Tuning a nanobody against holo-[acyl-carrier-protein] synthase

The nanobody covers a patch of strands, short loops and one helix on holo-[acyl-carrier-protein] synthase from Leifsonia xyli subsp. xyli. This surface mixes hydrophobic side chains with charged ones.

Target: MIAGIGVDVVDLARFGRSLARTPALRDRLFTEAERGLPVHSLAARFAAKEALIKALGGSEGVRWHDLEIVSDEERNPAFVLRNVVERQALERGIAHIHVSMSHDAGIATAFVVLERDS

Starting nanobody: EVQLVESGGGLVQPGGSLRLSCAASGFISGFGLLSWVRQAPGKGLEWIGRITYRGYTNYNPSLKSLVTISRDNSKNTLYLQMNSLRAEDTATYYCAKDALVLGSSPQYLYYMDYWGQGTTVTVSS

The two are predicted to dock like this:
Amino acid sequence: MIAGIGVDVVDLARFGRSLARTPALRDRLFTEAERGLPVHSLAARFAAKEALIKALGGSEGVRWHDLEIVSDEERNPAFVLRNVVERQALERGIAHIHVSMSHDAGIATAFVVLERDS
Amino acid sequence: EVQLVESGGGLVQPGGSLRLSCAASGFISGFGLLSWVRQAPGKGLEWIGRITYRGYTNYNPSLKSLVTISRDNSKNTLYLQMNSLRAEDTATYYCAKDALVLGSSPQYLYYMDYWGQGTTVTVSS
Repeated sequence: MIAGIGVDVVDLARFGRSLARTPALRDRLFTEAERGLPVHSLAARFAAKEALIKALGGSEGVRWHDLEIVSDEERNPAFVLRNVVERQALERGIAHIHVSMSHDAGIATAFVVLERDS
Repeated sequence: EVQLVESGGGLVQPGGSLRLSCAASGFISGFGLLSWVRQAPGKGLEWIGRITYRGYTNYNPSLKSLVTISRDNSKNTLYLQMNSLRAEDTATYYCAKDALVLGSSPQYLYYMDYWGQGTTVTVSS
């Protein structure tokens, strides 16, 4: 059963300028494991984190480090969830998070679908 | 904030049994996986198994017949029952909190953010 859907779009040039203008922003938005990625990958991950928050239906004083994107055994994206976001997913009975990320034409986009088993 | 405290270690004879406890505090109710991990002297970490909040267990296949993991959510306590202990089971035993990992497939990825101090089990005649 679909339990939520989220989409987000990030302007690559604007995102890149924001990171350059405010160096601490990279550290605020991304975990240590994520920070070394190229700007287009960071923008896509930011879009994915925003999409997940929308799919969950809340912006609870965004805790960006509680959301980390990793690759699973099959090289598909997955979320590592901690603290409040972890509790929300468990309370909602979320069993799967489907994530698709892309960048082209000067934007990064991410699409998130939350799925309960029943 | 978040704390995990193991207890119940000590000296036990070969063939004996031992039950370890892990008292957990500061966790948000209803989240995450709890795991047992051990480290024998001079060896690397060996994952023993884990248990969900709802009580579902997953074990290291090589240890599955030797151990049982349970939890008492009313006491916020994780248990490891070990039977038929051998000298090779001598180790420091840790409990740890896994982060929740969700993707397109059911994946058992291990991201252990919080660790206890450990409790030492010595199996010796």

All structures and outcomes here are computed from models of the interface, not measured. Each step mutates the template, meaning the best design so far, and is compared with it. Mutations are always in the nanobody, and numbering runs sequentially along each chain rather than following an antibody scheme.

1. I28A/F31K/Y110H lowers computed binding. In CDR1, I28 rests against target N83 and R87, and F31 grazes target L90, whereas neither replacement keeps a steady contact. Position 110 in CDR3 has none before or after. Lost CDR1 packing is the likely cost, and the starting design remains the template.

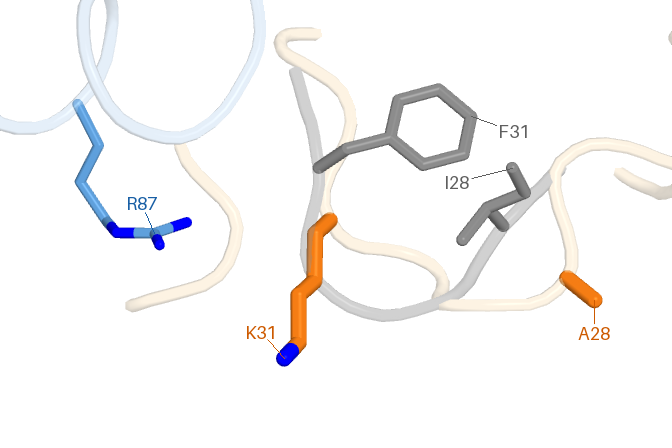
I28A/F31K near target R87, with the old binder laid onto the new pose, old side chains in gray, new ones in orange and target residues in blue. Dashes in these pictures mark polar contacts in a single prediction; the text goes by what most predictions agree on, which may be fewer bonds.

2. K97R/V101D/G103I makes the modelled interaction much weaker. In the template's CDR3, K97 forms a salt bridge with target E86, V101 brushes target A78, F79 and V80, and G103 shares a backbone hydrogen bond with target I97. The variant cannot be placed reliably, so its contacts are unknown. A charge beside hydrophobic residues, or bulk in place of glycine, could plausibly disrupt the loop's fit.

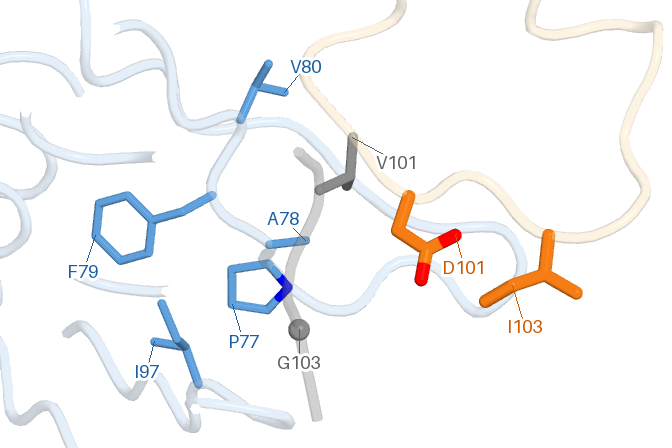
V101D/G103I laid onto the earlier pose, beside target A78, F79, V80 and I97.

3. P106L/Y110H is expected to give a weaker binder. P106 lies against target H96, but leucine finds no lasting partner, and binder L109 also loses its contact with target D72. Position 110 again stays out of contact. Proline's rigidity may help hold this part of CDR3 in shape.

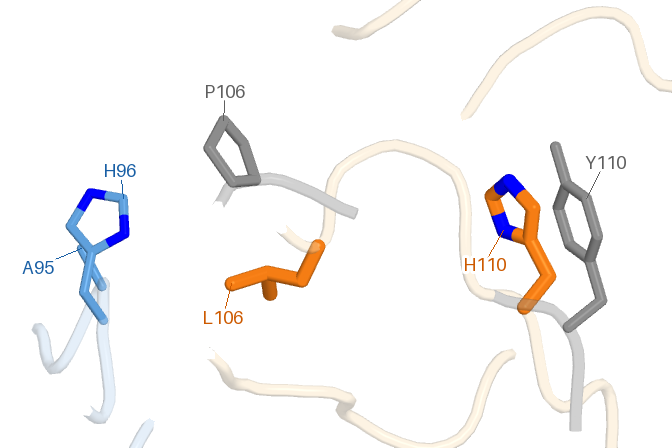
P106L/Y110H with target A95 and H96.

4. With D98E/Y110H/Y111F, computed binding goes up sharply, and this becomes the template. The mutated residues' contacts hardly explain it: E98 skims target E86 as D98 did, H110 has no steady partner, and F111 covers target V70 and V80 as tyrosine did. Elsewhere, the backbone of binder L33 gains a hydrogen bond to target E86. Phenylalanine may suit the two valines better, but no single mutation can take the credit.

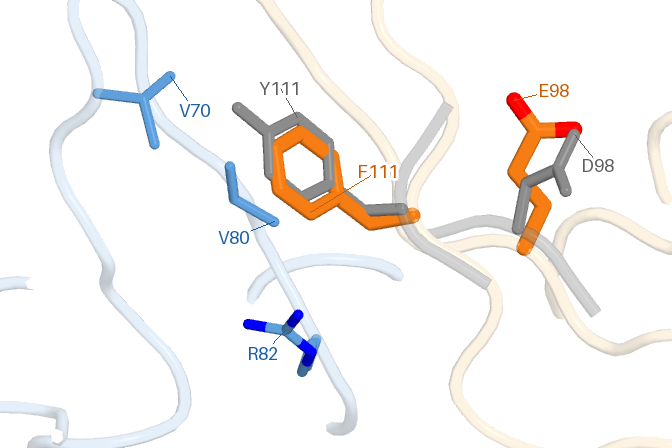
Y111F and D98E with target V70, V80 and R82.

5. Y56T/V101I/P106L sends computed binding far down. Position 56 in CDR2 stays off the target, and I101 meets target V80 as valine did. P106 has no steady contact in this template, while leucine reaches target D72 and A78. Binder S104 gains a hydrogen bond to target D72, but the backbone bonds from binder L33, G103 and S104 to target E86, I97 and H96, respectively, disappear. The new packing seems to pull the loop out of register.

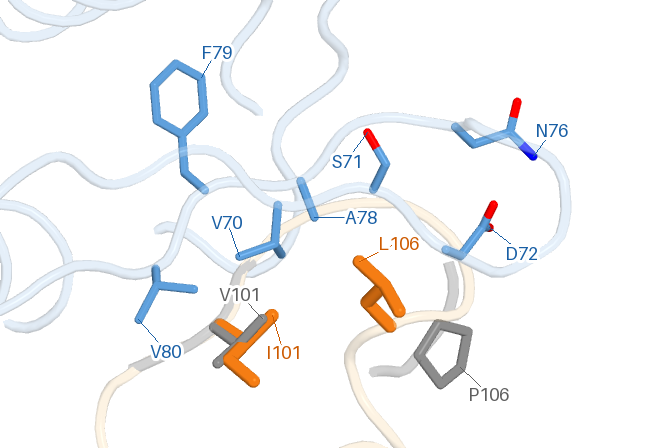
V101I/P106L with target D72, A78 and V80.

6. G103D/L109F is expected to be a much weaker binder. D103 touches target H96 and hydrogen bonds to it and to the backbone of target I97, replacing glycine's backbone-to-backbone bond. F109 loses leucine's light contact with target V70 and S71. Backbone bonds from binder L33, L102 and S104 to target E86, F79 and H96 also go, suggesting that the new contacts are a poor trade for backbone pairing.

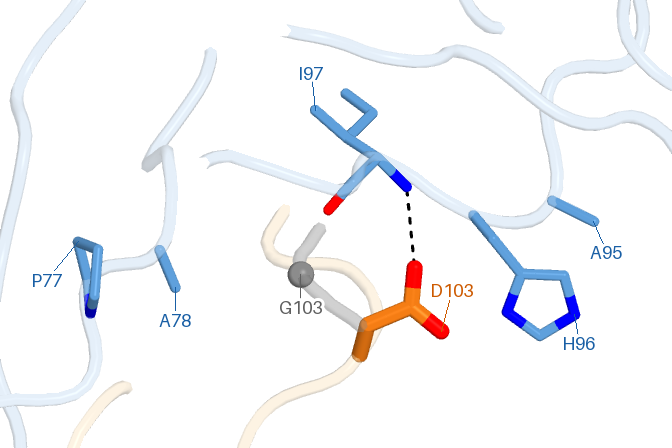
G103D beside target A95, H96 and I97.

7. F31L/V101I/Q107I weakens the modelled interaction. In this template F31 leans on target R87 and E91, and leucine holds neither. Position 101 still sits on target V80, and 107 still just reaches target D72 and A78. Losing the aromatic ring against the helix is the most visible change, though it is not tested alone.

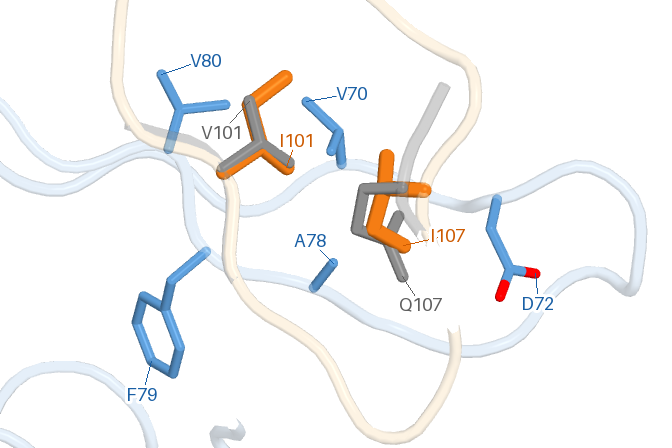
V101I/Q107I with target D72, A78 and V80.

8. After V101I/S105D, computed binding drops steeply. I101 keeps its contact with target V80, while D105 loses serine's faint touch on target D72 and H96. Binder A99 and F111 come off target R82 and V80, respectively, and binder L33 loses its bond to target E86. Aspartate may be repelled by target D72, or the larger isoleucine may crowd its neighbours.

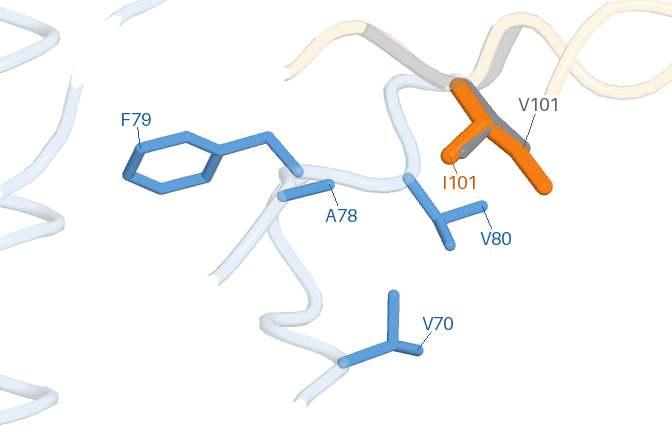
V101I among target V70, A78, F79 and V80.

9. I28Y/L102K gives a far weaker modelled interaction. I28 has no steady contact in the template, but L102 pairs its backbone with target F79 and tucks its side chain against target I94, A95 and I97. No trustworthy bound arrangement emerges for the variant. Putting a charged lysine into that hydrophobic patch is the likeliest cause.

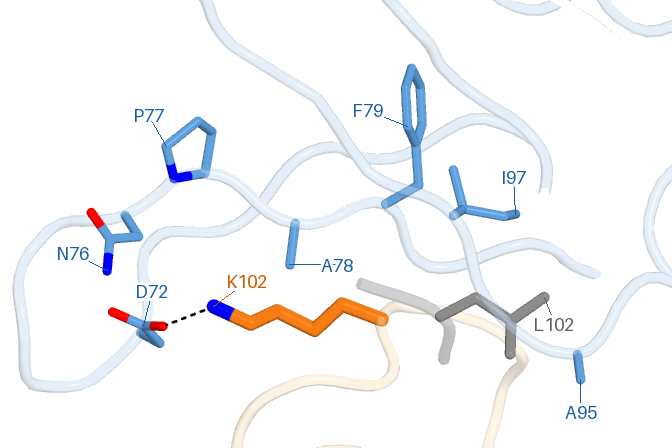
L102K with target F79, A95 and I97.

10. G32L/Q107V raises computed binding, and both mutations join the template. G32 only grazes target E86 and L90, whereas leucine settles against target E86 and R87, probably along their aliphatic stems. V107 remains as marginal as glutamine near target D72 and A78. Binder S29 gains a backbone hydrogen bond to target R87 and binder Y53 now meets target L90, although binder L33 loses its bond to target E86. Fuller coverage of the helix is a reasonable explanation.

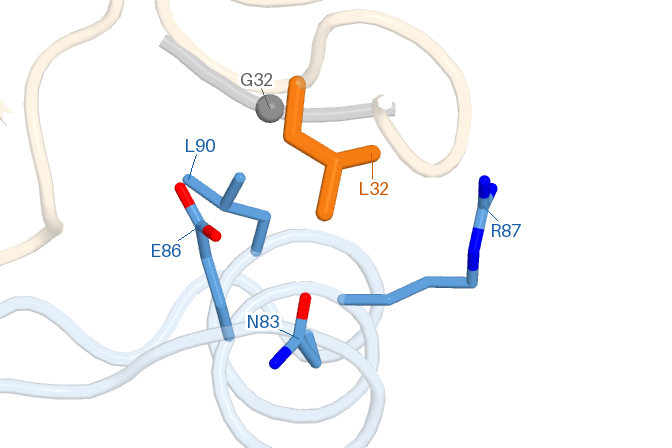
G32L with target N83, E86, R87 and L90.

11. With L33D/D113Q, the modelled interaction gets much weaker. D33 loses leucine's slight contact with target E86. Q113 still lies against target R82 and hydrogen bonds to target N83, but cannot form aspartate's salt bridge with that arginine. Binder S29 and L32 also release the helix. New contacts from binder F31, V107 and Y114 apparently do not make up for these losses.

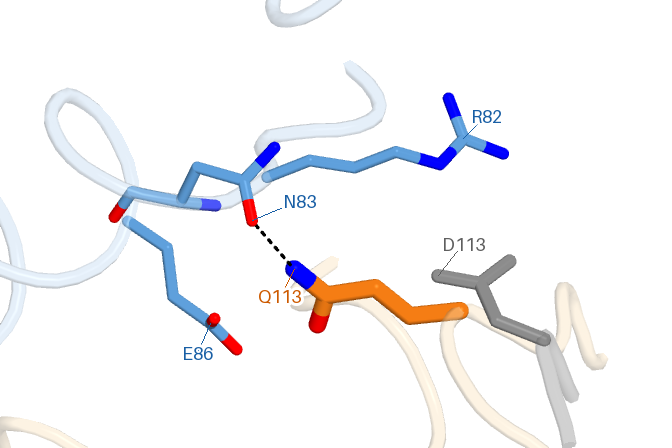
D113Q with target R82, N83 and E86.

12. S29N/L32E brings computed binding down. N29 touches target R87 but lacks serine's backbone hydrogen bond to it. E32 contacts target L90 instead of E86 and R87, and binder Y53 loses its hold on that leucine. A carboxylate is probably a poor neighbour for target E86.

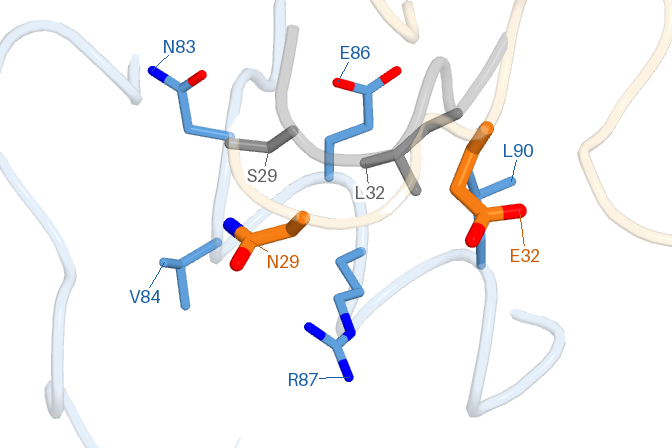
S29N/L32E with target E86, R87 and L90.

13. G30D/L32H is expected to bind more weakly. D30 gives up glycine's glancing contact with target R87. Like glutamate before it, H32 leaves target E86 and R87 for L90, which binder Y53 again stops touching. The shared pattern suggests that polar residues at 32 fit less well than leucine, though each comes with a second mutation.

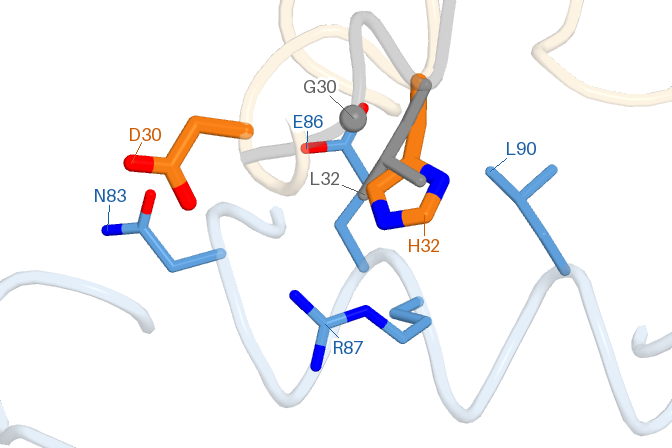
G30D/L32H with target N83, E86, R87 and L90.

14. Computed binding falls with S29F/Y53N. F29 loses the backbone bond to target R87. Y53 in CDR2 both covers target L90 and hydrogen bonds to target E91, while the shorter asparagine scarcely reaches the leucine. Binder F27 and F31 gain contacts on the helix, but L32 and L109 lose their packing, and binder D113 ends up near the like-charged target E86. The rearranged interface appears to fit less well overall.

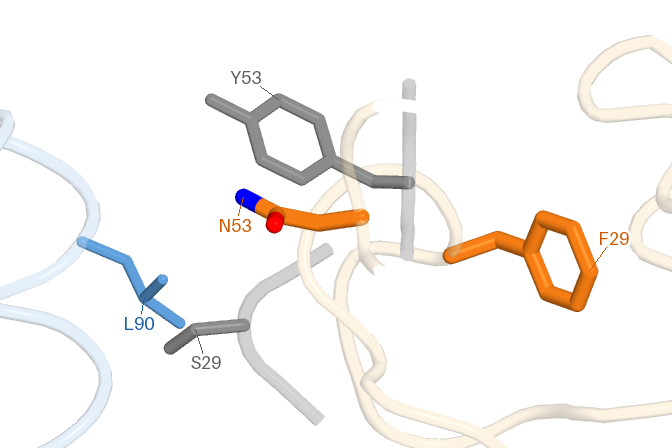
S29F/Y53N near target L90, with the old binder laid onto the new pose.

15. Y53N/L102A/F111Y greatly weakens the modelled interaction. N53 loses target L90 and E91. A102 keeps the backbone bond to target F79 and the contact with I97 but no longer reaches target I94, and Y111 retains target V80 but not V70. Binder S29 loses its bond too, while L33 and G103 gain contacts. Thinner hydrophobic packing at three sites probably adds up.

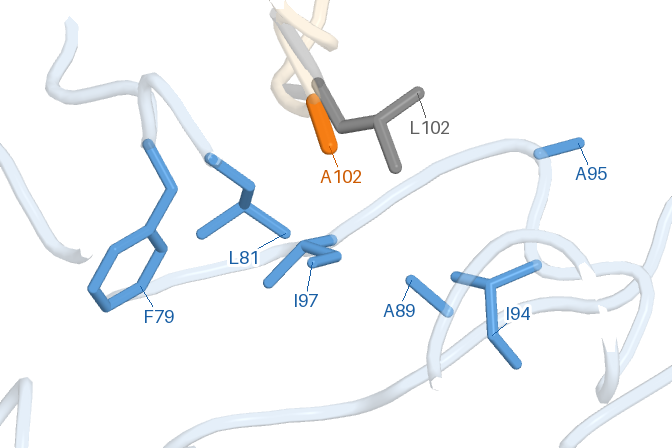
L102A with target F79, L81, I94 and I97.

16. L32G/E98D/F111Y, which restores three starting residues, is expected to be a far weaker binder. Glycine leaves only light contact with target E86 and L90, and binder L109 comes off target D72. D98 still skims target E86, and Y111 still covers target V70 and V80. The result supports L32, E98 and F111 as a group, although the contacts explain little beyond position 32.

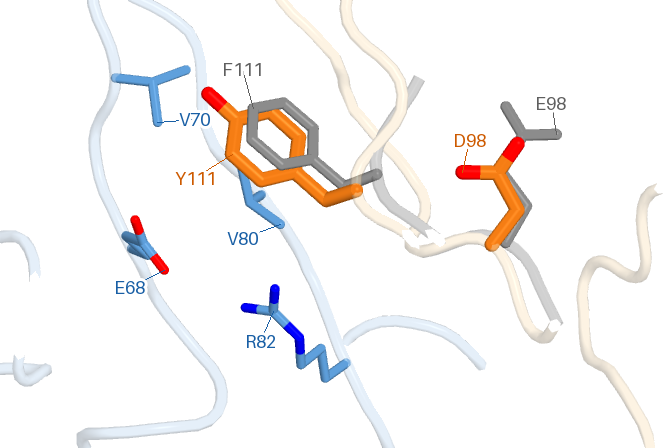
E98D/F111Y with target E68, V70, V80 and R82.

17. L33D/Y53R leaves computed binding about the same, so the template stays. D33 loses a marginal contact with target E86, and R53 keeps target L90 but not the hydrogen bond to target E91. Binder S29 and L32 let go of the helix and binder D113 nears target E86, while binder F31 settles onto target L90 and E91, perhaps compensating. Since L33D is tolerated here, D113Q looks the likelier problem in step 11.

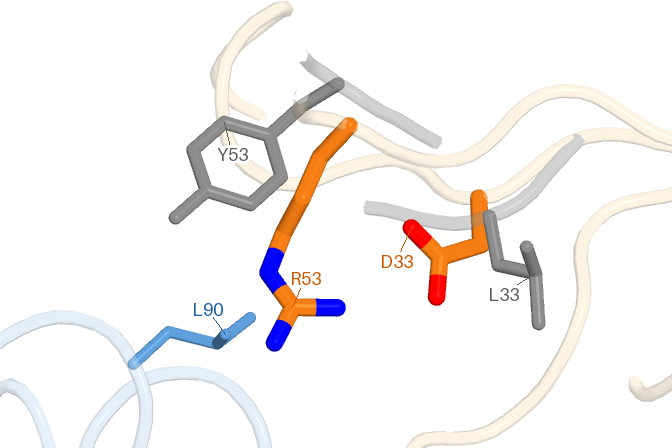
L33D/Y53R near target L90, with the old binder laid onto the new pose.

The best design is the template from step 10, carrying G32L/D98E/Q107V/Y110H/Y111F. It is expected to be a much stronger binder than the start, and its interface is predicted with confidence.

Final nanobody: EVQLVESGGGLVQPGGSLRLSCAASGFISGFLLLSWVRQAPGKGLEWIGRITYRGYTNYNPSLKSLVTISRDNSKNTLYLQMNSLRAEDTATYYCAKEALVLGSSPVYLHFMDYWGQGTTVTVSS

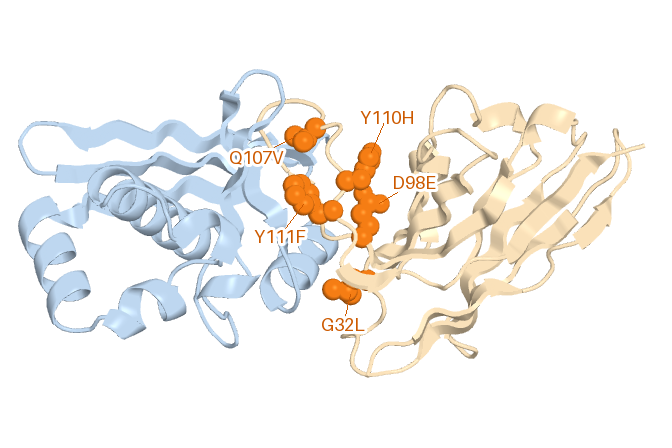
The final complex, with the target in pale blue, the binder in pale orange and side chains that differ from the start as orange spheres.

Against this target, the predictions favor a CDR3 that pairs its backbone with the exposed strands: binder L100 with target L81, L102 with target F79, and G103 and S104 with target I97. Hydrophobic side chains back this up, with leucines at 100 and 102, valine at 101 and phenylalanine at 111 over target V70 and V80. Complementary charges flank them, binder K97 meeting target E86 and binder D113 meeting target R82. On the helix, the models favor leucine at 32 and a side chain at 53 large enough to reach target L90, such as tyrosine or perhaps arginine, though they allow some rearrangement there.

The predictions argue against new charges from 101 through 105, bulk at 103, a smaller residue at 102, leucine for proline at 106, polar residues at 32 and loss of the acid at 113. These mutations all come in combinations, so each preference is an inference. Across the variants, extra side-chain contacts do not pay off in computed binding when they cost the CDR3 backbone pairing.